# Design review: an antibody Fv against a KTSC domain-containing protein

The target was a KTSC domain-containing protein from Bradyrhizobium.

Target sequence (residues named without a prefix): MNSQQVIIHVRFGPNGRVIQISERPAKLTPDQWFDVLNARASSAYRQLARGRGIFRLSRTAIDAFKQETARPG

Starting Fv (heavy chain H: and light chain L:, each numbered sequentially): VH: EVQLVQSGAEVKKPGASVKVSCKASGYTFTRFAMHWVRQAPGQGLEWIGYIKPGVGKTTYRRKFQGRVTMTADTSTSTVYMELSSLRSEDTAVYYCARGLYGYGYSALQYWGQGTLVTVSS VL: DVQVTQSPSSLSASVGDRVTITCRSSQSITDEEEDKQLSWYLHKPGKAPQLLIYEASTRASGVPDRFSGSGSGTDFTLTISSLQPEDFATYYCQQTYSDSLTFGQGTKVEIK

Backbone model:
Amino acid sequence: MNSQQVIIHVRFGPNGRVIQISERPAKLTPDQWFDVLNARASSAYRQLARGRGIFRLSRTAIDAFKQETARPG
Amino acid sequence: EVQLVQSGAEVKKPGASVKVSCKASGYTFTRFAMHWVRQAPGQGLEWIGYIKPGVGKTTYRRKFQGRVTMTADTSTSTVYMELSSLRSEDTAVYYCARGLYGYGYSALQYWGQGTLVTVSS
Amino acid sequence: DVQVTQSPSSLSASVGDRVTITCRSSQSITDEEEDKQLSWYLHKPGKAPQLLIYEASTRASGVPDRFSGSGSGTDFTLTISSLQPEDFATYYCQQTYSDSLTFGQGTKVEIK
């Protein structure tokens, strides 16, 4: 099965808080979802201008990270 | 307001190490990389590297690899840069600096006051 | 790594002169969103460097209108439209495209 690359877009406010982030699980805040992605896949993060960034990840990786956040405790 | 306050001047002998601190305030410490830049007398600005305090990731300029270590203490919002095996050409003013935007490397808007490190026999 | 080279290394000018400094990168420094990852700094002895321009052409907060930046691809320019006494300093470009940032060699602007 081919792994498709997905771009997760991130936008930061002036104090470093995450304002917006793609595919955020409903129970996580934008900051929490960014922290999950950054802890697991920091090498996939690319900083852009104007307070924006991207993660370039496979669908498989994103789904796995979502499953990790769904587990109790 | 963003403030970066560095430790005081140091005088060292060749072969020793120096550890400079940079205490940050006014922003979310773990959301910004902290950079170190130096300027030796009569020389230009030289980027040394950065640390991402939240995850502890460091990136060092190749010429400093093996001699520089950056660490962060999130409980005190303080970054440290240690430079070992000092030589006279390491005499410089050392600056910590934070970028404009979160978590990544970007233009350096906020700077510490600088720390003079003098290496002499 | 991406290298940046400034020219000239120094220049002499009078108050009121138009000053132009160039910076050339070893490769294109345009990011995925078409933004140019090039910054300019002013540095005076005894003071921390001051960010002037970022993203090639955006003035940092508090920077006077006489400072402007331009360029694309690998060639970038800082222009001071009318030099003031406080502008005698050393100027540096810096690429922010790669995570191994590099400064240019600097351009010293001296009073004639």
């Amino acid at each position: 099965m081919n792994s498709q690359q997905v771009i997760i877009h991130v936008r930061f406010g002036p104090n470093g808080r995450v304002i917006q982030i793609s595919e955020r699980p409903a129970k996580l805040t934008p900051d929490q979802w960014f922290d999950v992605l950054n802890a697991r896949a920091s090498s996939a993060y690319r900083q852009l201008a104007r307070g924006r960034g991207i993660f370039r990840l496979s669908r498989t990786a994103i789904d796995a990270f979502k499953q990790e956040t769904a587990r109790p405790g | 307001e963003v403030q970066l306050v560095q430790s005081g001047a140091e005088v060292k002998k060749p072969g020793a190490s120096v550890k400079v601190s940079c205490k940050a305030s006014g922003y979310t410490f773990t959301r910004f990389a902290m950079h170190w830049v130096r300027q030796a007398p009569g020389q230009g600005l030289e980027w040394i590297g950065y640390i991402k305090p939240g995850v502890g990731k460091t990136t060092y300029r190749r010429k400093f690899q093996g001699r520089v270590t950056m660490t962060a203490d999130t409980s005190t919002s303080t970054v440290y840069m240690e430079l070992s095996s000092l030589r006279s050409e390491d005499t410089a003013v050392y600056y910590c600096a934070r970028g404009l935007y979160g978590y990544g490397y970007s233009a350096l808007q906020y700077w510490g006051q600088g720390t003079l490190v003098t290496v002499s026999s | 790594d991406v290298q940046v080279t400034q020219s000239p290394s120094s220049l002499s000018a009078s108050v009121g002169d138009r000053v132009t400094i160039t910076c050339r990168s070893s490769q294109s420094i345009t990011d995925e969103e078409e933004d140019k990852q090039l910054s300019w700094y002013l540095h005076k002895p005894g003071k921390a460097p001051q960010l002037l321009i970022y993203e090639a052409s955006t003035r940092a907060s508090g920077v006077p209108d006489r400072f402007s930046g331009s360029g694309s691809g690998t060639d970038f320019t800082l222009t001071i439209s009318s030099l003031q006494p406080e502008d005698f300093a050393t100027y540096y470009c810096q690429q922010t495209y790669s995570d191994s940032l590099t400064f240019g060699q600097g351009t010293k602007v001296e009073i004639k």

All structures and effects on binding described here were computed predictions, not measurements.

## 1. Mutant L:Q37Y

L:Gln37, in CDR-L1, only grazed the target strand at Gln47, Leu48 and Ala49. With tyrosine there, the mutant was predicted to bind better and became the running best. L:Tyr37 lay against Leu48 and Ala49 and hydrogen-bonded to the Ala49 backbone, while L:Asp31 gave up its contacts with those residues. A ring with a polar tip probably suited this mix of nonpolar side chains and exposed backbone.

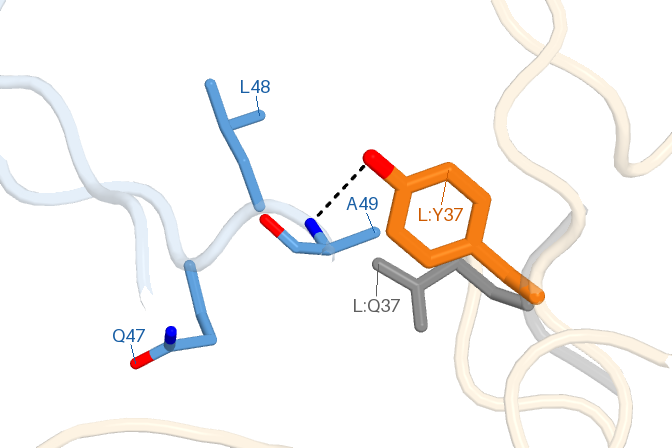
L:Q37Y, with the old side chain in gray, the new one in orange and target Gln47, Leu48 and Ala49 in blue. Throughout, dashed lines are the polar contacts of just the one model drawn; the discussion ignores those that don't recur across predictions.

## 2. Mutant H:G54A with H:Y103G

H:Gly54 in CDR-H2 had no consistent target contact, whereas H:Tyr103 in CDR-H3 rested against Phe34, Asn38 and Tyr45 and hydrogen-bonded to Asn38. The double mutant was predicted to bind better, and both replacements were carried forward. H:Ala54 remained unengaged and H:Gly103 only skimmed the target, but the backbone of H:Gly104 gained a hydrogen bond to Gln47. Removing the ring may have let the loop settle along the strand, although neither replacement was tested alone.

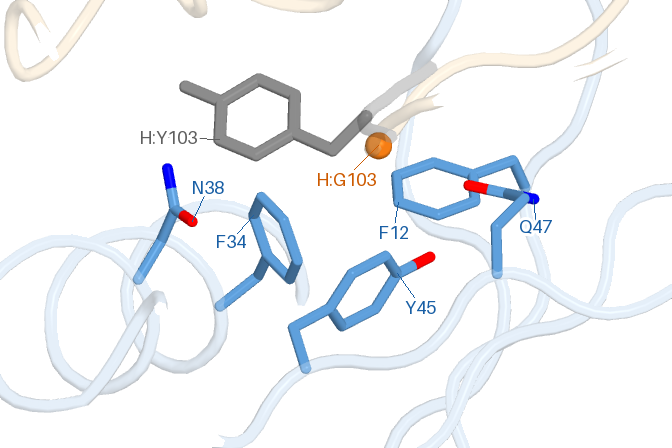
H:Y103G beside target Phe12, Phe34, Asn38, Tyr45 and Gln47.

## 3. Mutant L:E33Y

L:Glu33 in CDR-L1 formed salt bridges with Arg50 and Arg52. Tyrosine in its place gave worse predicted binding, so the running best stood. The ring merely brushed Leu48, and both bridges were gone. A neutral side chain probably could not make up for the lost attraction to the arginines.

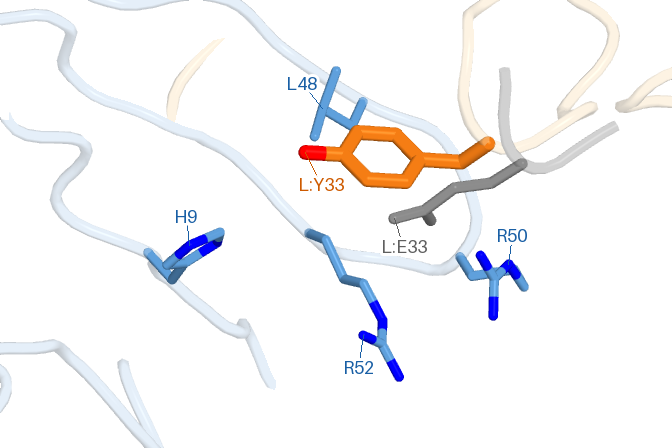
L:E33Y with target Leu48, Arg50 and Arg52.

## 4. Mutant L:I29L

L:Ile29, a CDR-L1 residue without lasting target contact, was exchanged for its isomer leucine. The mutant was predicted to bind about as well as the running best and was not adopted. Leucine did not engage the target either, which likely explained the indifference.

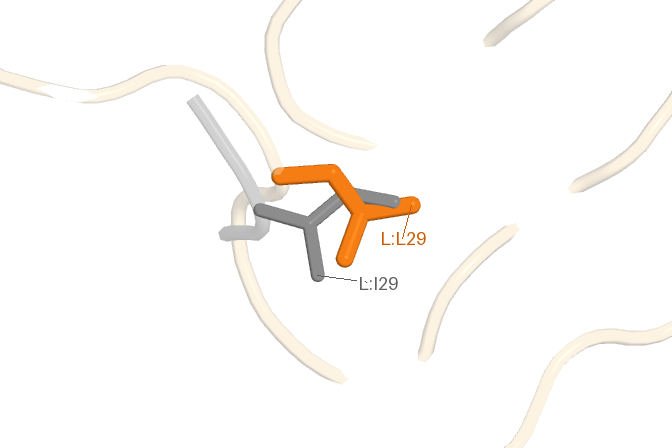
L:I29L, with no target residue close enough to draw.

## 5. Mutant L:Y37W

Tryptophan replaced L:Tyr37, which covered Leu48 and Ala49 and hydrogen-bonded to the Ala49 backbone. This mutant was predicted to bind far worse, and tyrosine stayed. The indole still met both residues but lacked the hydrogen bond, and L:Glu33 lost its salt bridge to Arg50. Aromatic bulk alone seemed insufficient without a well-placed hydroxyl.

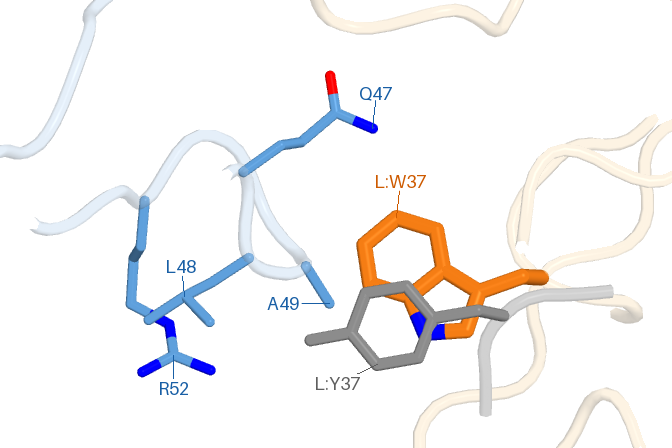
L:Y37W near target Gln47, Leu48, Ala49 and Arg52.

## 6. Mutant H:Y101F with L:E55A

H:Tyr101 in CDR-H3 leaned on Arg50 and Gly51, while L:Glu55 in CDR-L2 touched Ala49 and hydrogen-bonded to the Arg50 backbone. Changing them to phenylalanine and alanine made predicted binding far worse, and neither replacement was kept. The Fv could not be placed reliably on the target, so there were no new contacts to interpret. Losing polar groups near Arg50 was a plausible cause, but the two effects could not be separated.

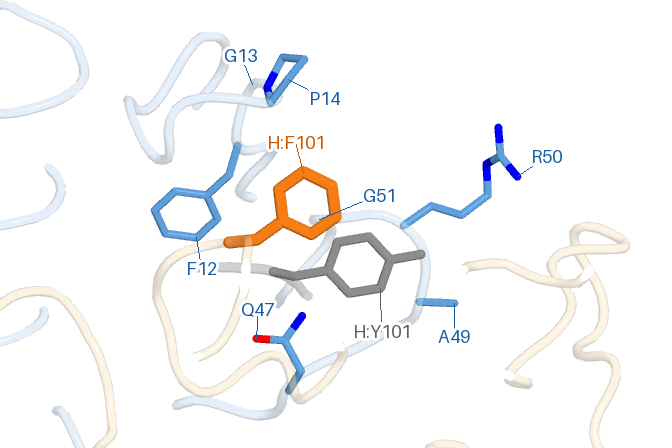
H:Y101F among target residues including Ala49, Arg50 and Gly51.

## 7. Mutant L:E55D

Aspartate preserved the charge of L:Glu55 but shortened the side chain that reached Ala49 and the Arg50 backbone. The mutant was predicted to bind far worse and was dropped. L:Asp55 retained both interactions, so its own contacts did not explain the result. Among other shifts, H:Gly104 lost its bond to Gln47, and H:Arg31 and H:Phe32 lost contact with Gly16 and Asn15, respectively. The shorter reach may have pulled the Fv into a poorer position.

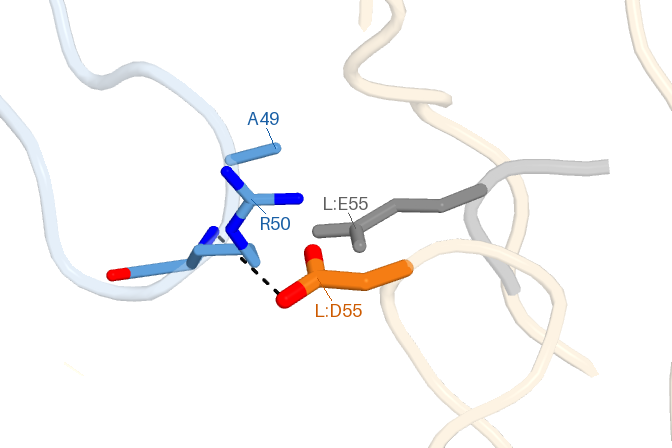
L:E55D next to target Ala49 and Arg50.

## 8. Mutant L:D35G

L:Asp35 in CDR-L1 sat against Ala49 and formed salt bridges with Arg50 and Arg52. With glycine there, predicted binding was far worse, leaving the running best unchanged. L:Gly35 hardly reached the target, and the bridge from L:Glu33 to Arg50 also disappeared. The lost charge was the likeliest cause, perhaps compounded by a more flexible loop.

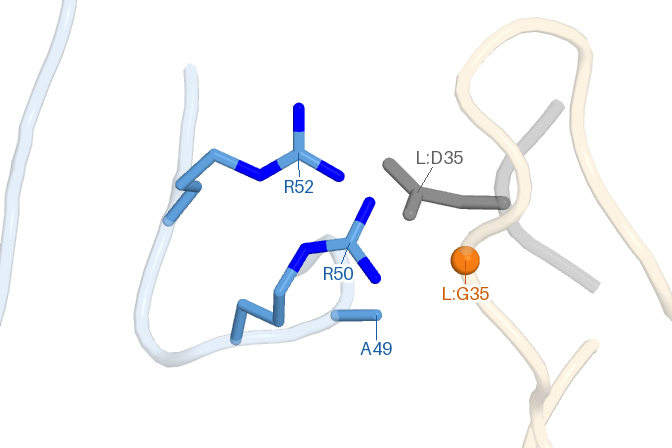
L:D35G with target Ala49, Arg50 and Arg52.

## 9. Mutant L:Y37Q

This replacement restored the starting glutamine in place of L:Tyr37, which contacted Leu48 and Ala49 and bonded to the latter's backbone. The reversion was predicted to bind far worse, so tyrosine remained. Glutamine kept only the contact with Ala49, without the hydrogen bond, and L:Glu33 lost its bridge to Arg50. Glutamine apparently offered too little reach and nonpolar surface.

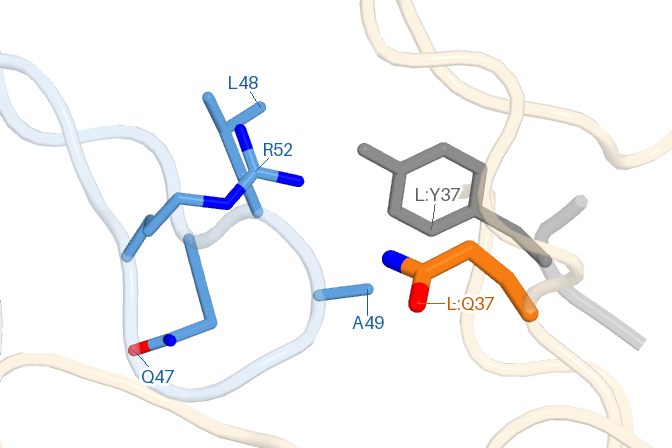
L:Y37Q beside target Gln47, Leu48, Ala49 and Arg52.

## 10. Mutant H:K57H

H:Lys57 in CDR-H2 made only glancing contact with Ser42, in a helical part of the target. The histidine mutant was predicted to bind better and took over as the running best. H:His57 nestled against Ser42 and hydrogen-bonded to it. A compact polar ring probably met the small serine more readily than a long, flexible lysine had.

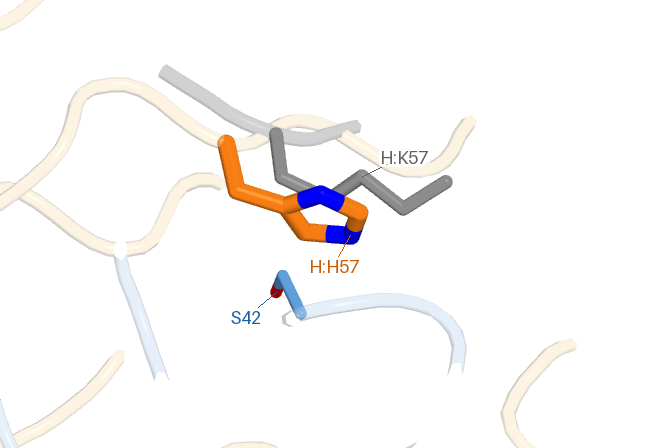
H:K57H next to target Ser42.

## 11. Mutant L:I29L

Leucine was tried again at L:Ile29, which still lacked consistent target contact in the new running best. Predicted binding was essentially unchanged, and isoleucine was retained. L:Leu29 also stayed out of the interface, suggesting that either isomer fitted the loop.

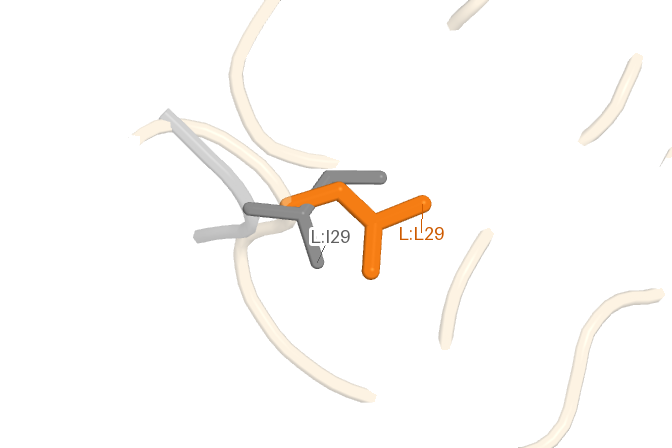
L:I29L, with no target residue near enough to appear.

## 12. Mutant H:H57E

Glutamate replaced H:His57, which touched and hydrogen-bonded to Ser42. The mutant was predicted to bind worse, so histidine stayed. H:Glu57 scarcely met the serine, and nearby H:Lys52 lost its bond to Asn38 and H:Val55 its contact with Ala39. Since neither lysine nor glutamate engaged Ser42 well, the shape of the ring may have mattered more than charge.

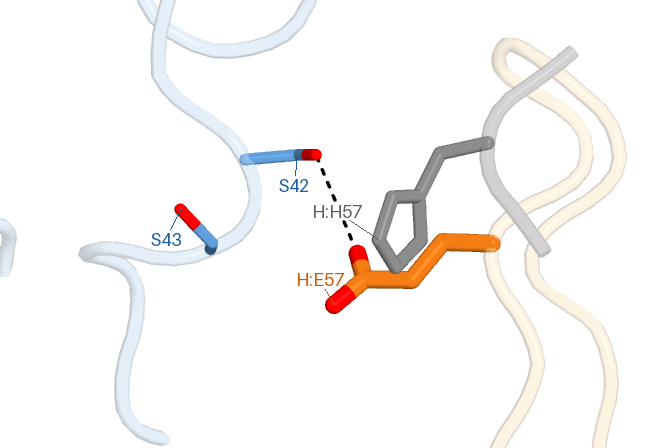
H:H57E with target Ser42 and Ser43.

## 13. Mutant H:Y105F

H:Tyr105 in CDR-H3 lay along Arg46 and Gln47, with its backbone hydrogen-bonded to Gln47 and its side chain to that residue's backbone. Phenylalanine removed only the hydroxyl. The mutant was predicted to bind far worse and was set aside. H:Phe105 kept just a faint contact with Gln47, and CDR-H2 contacts with Asn38 were lost too. The hydroxyl probably held the ring against the strand.

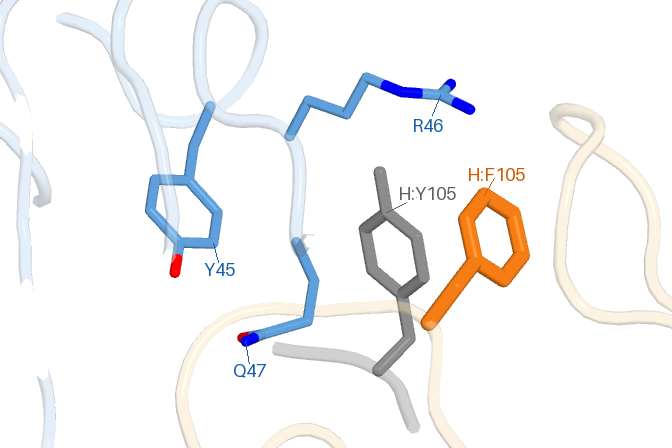
H:Y105F alongside target Tyr45, Arg46 and Gln47.

## 14. Mutant H:A107G with L:T96I

Neither H:Ala107 in CDR-H3 nor L:Thr96 in CDR-L3 had a persistent contact with the target. With glycine and isoleucine at these positions, the Fv was predicted to bind far worse, and both replacements were discarded. The new residues did not engage the target either, so direct contacts offered no explanation. H:Lys52 and H:Val55 lost their hold on Asn38, suggesting that one or both replacements had disturbed how the loops were supported.

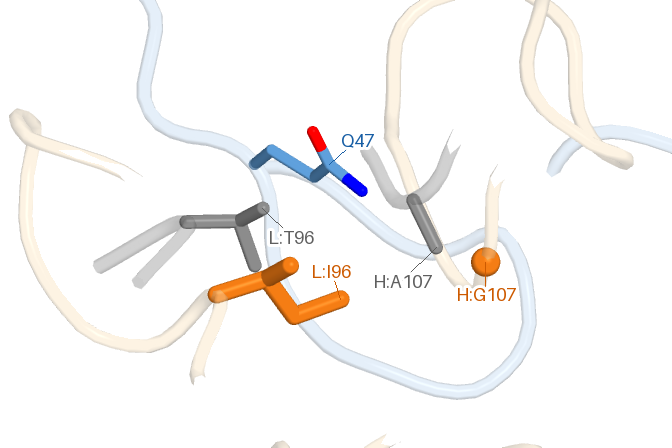
L:T96I and H:A107G with target Gln47.

## 15. Mutant L:Y37Q

The reversion to glutamine was repeated with H:His57 present, where L:Tyr37 still covered Leu48 and Ala49 and bonded to the Ala49 backbone. Predicted binding was worse, and the running best held. L:Gln37 again contacted only Ala49, while H:Tyr105 lost part of its grip on Arg46 and Gln47. This time L:Asp31 recovered its contact with Leu48 and its bond to the Ala49 backbone, which may have softened the loss.

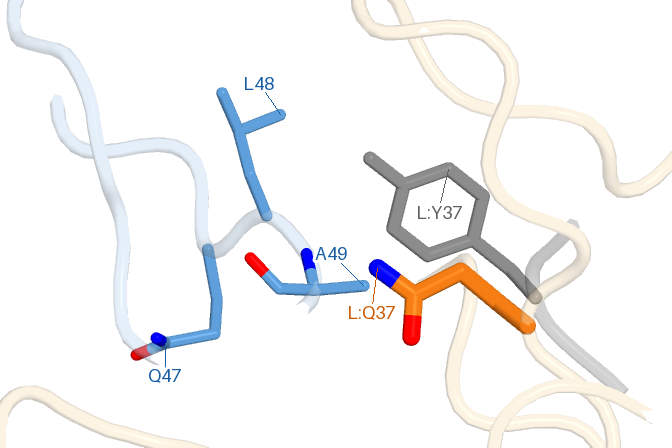
L:Y37Q near target Gln47, Leu48 and Ala49.

## 16. Mutant H:R31F with L:Y37M

H:Arg31 in CDR-H1 touched Gly16 and formed salt bridges with the target's Asp31 and Asp35, while L:Tyr37 held Leu48 and Ala49. The mutant carrying phenylalanine and methionine was predicted to bind worse and was not taken forward. H:Phe31 rested on target Arg17 and Asp31 without salt bridges, and L:Met37 met only Leu48, with no hydrogen bond. Both replacements gave up polar interactions, so either could have been responsible.

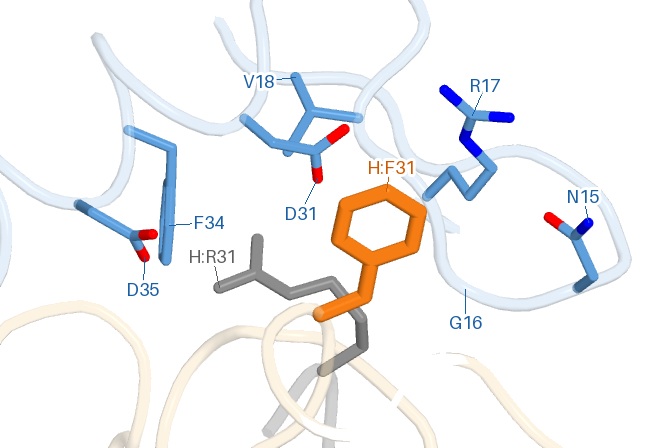
H:R31F among target residues including Gly16, Arg17, Asp31 and Asp35.

## 17. Mutant H:Y105N

Asparagine replaced H:Tyr105, which ran along Arg46 and Gln47 and hydrogen-bonded with the latter. The mutant was predicted to bind worse, so tyrosine was kept. H:Asn105 only brushed those residues, and H:Gly102 lost its backbone bond to Gln47. Taken with the phenylalanine result, this suggested a need for a polar group at the end of a long, rigid side chain.

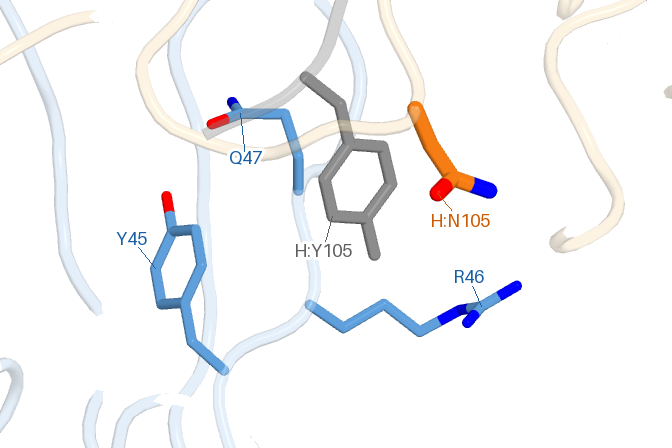
H:Y105N beside target Tyr45, Arg46 and Gln47.

## The final design

The overall best was mutant 10, which carried L:Q37Y, H:G54A, H:Y103G and H:K57H. It was predicted to bind far better than the starting Fv, and its interface was modelled with confidence.

Final Fv: VH: EVQLVQSGAEVKKPGASVKVSCKASGYTFTRFAMHWVRQAPGQGLEWIGYIKPAVGHTTYRRKFQGRVTMTADTSTSTVYMELSSLRSEDTAVYYCARGLYGGGYSALQYWGQGTLVTVSS VL: DVQVTQSPSSLSASVGDRVTITCRSSQSITDEEEDKYLSWYLHKPGKAPQLLIYEASTRASGVPDRFSGSGSGTDFTLTISSLQPEDFATYYCQQTYSDSLTFGQGTKVEIK

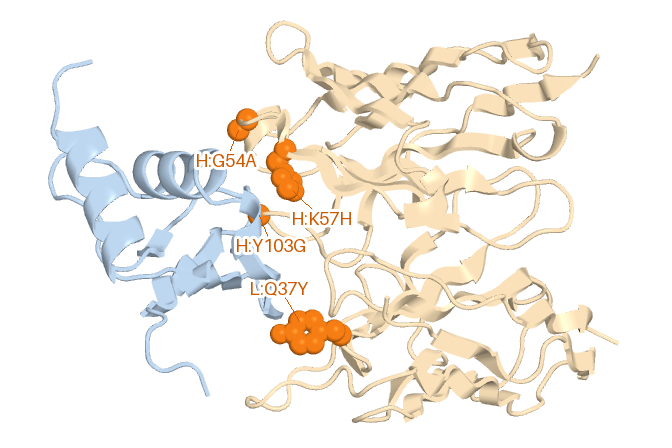
The whole final complex, with the target in pale blue, the binder in pale orange and the side chains that differ from the start as orange spheres.

## What the predictions favored

The predictions favored a binder that followed the target from Arg46 to Gly51 and hydrogen-bonded to its backbone. Tyrosine did best at L:37 and H:105, supplying both a ring and a hydroxyl, and L:55 called for glutamate over aspartate. H:Tyr101 and L:Tyr97 flanked this stretch, while the backbones of H:Gly102 and H:Gly104 bonded to Gln47. Glycine at H:103 was favored together with alanine at H:54, though their separate contributions remained unknown.

Around that core, acidic residues suited Arg50 and Arg52, above all L:Asp35. L:Glu33 was also preferred to tyrosine, although its salt bridges did not persist in the final model. On the helical face, histidine at H:57 suited Ser42, H:Lys52 and H:Val55 met Asn38, and H:Arg31, never replaced alone, paired with target Asp31 and Asp35.

The predictions argued against removing those CDR-L1 charges, shortening L:Glu55, or trading L:Tyr37 or H:Tyr105 for a side chain that was merely aromatic or merely polar. They also disfavored the paired replacement of H:Ala107 and L:Thr96, so a lack of direct contact did not make a position safe to change.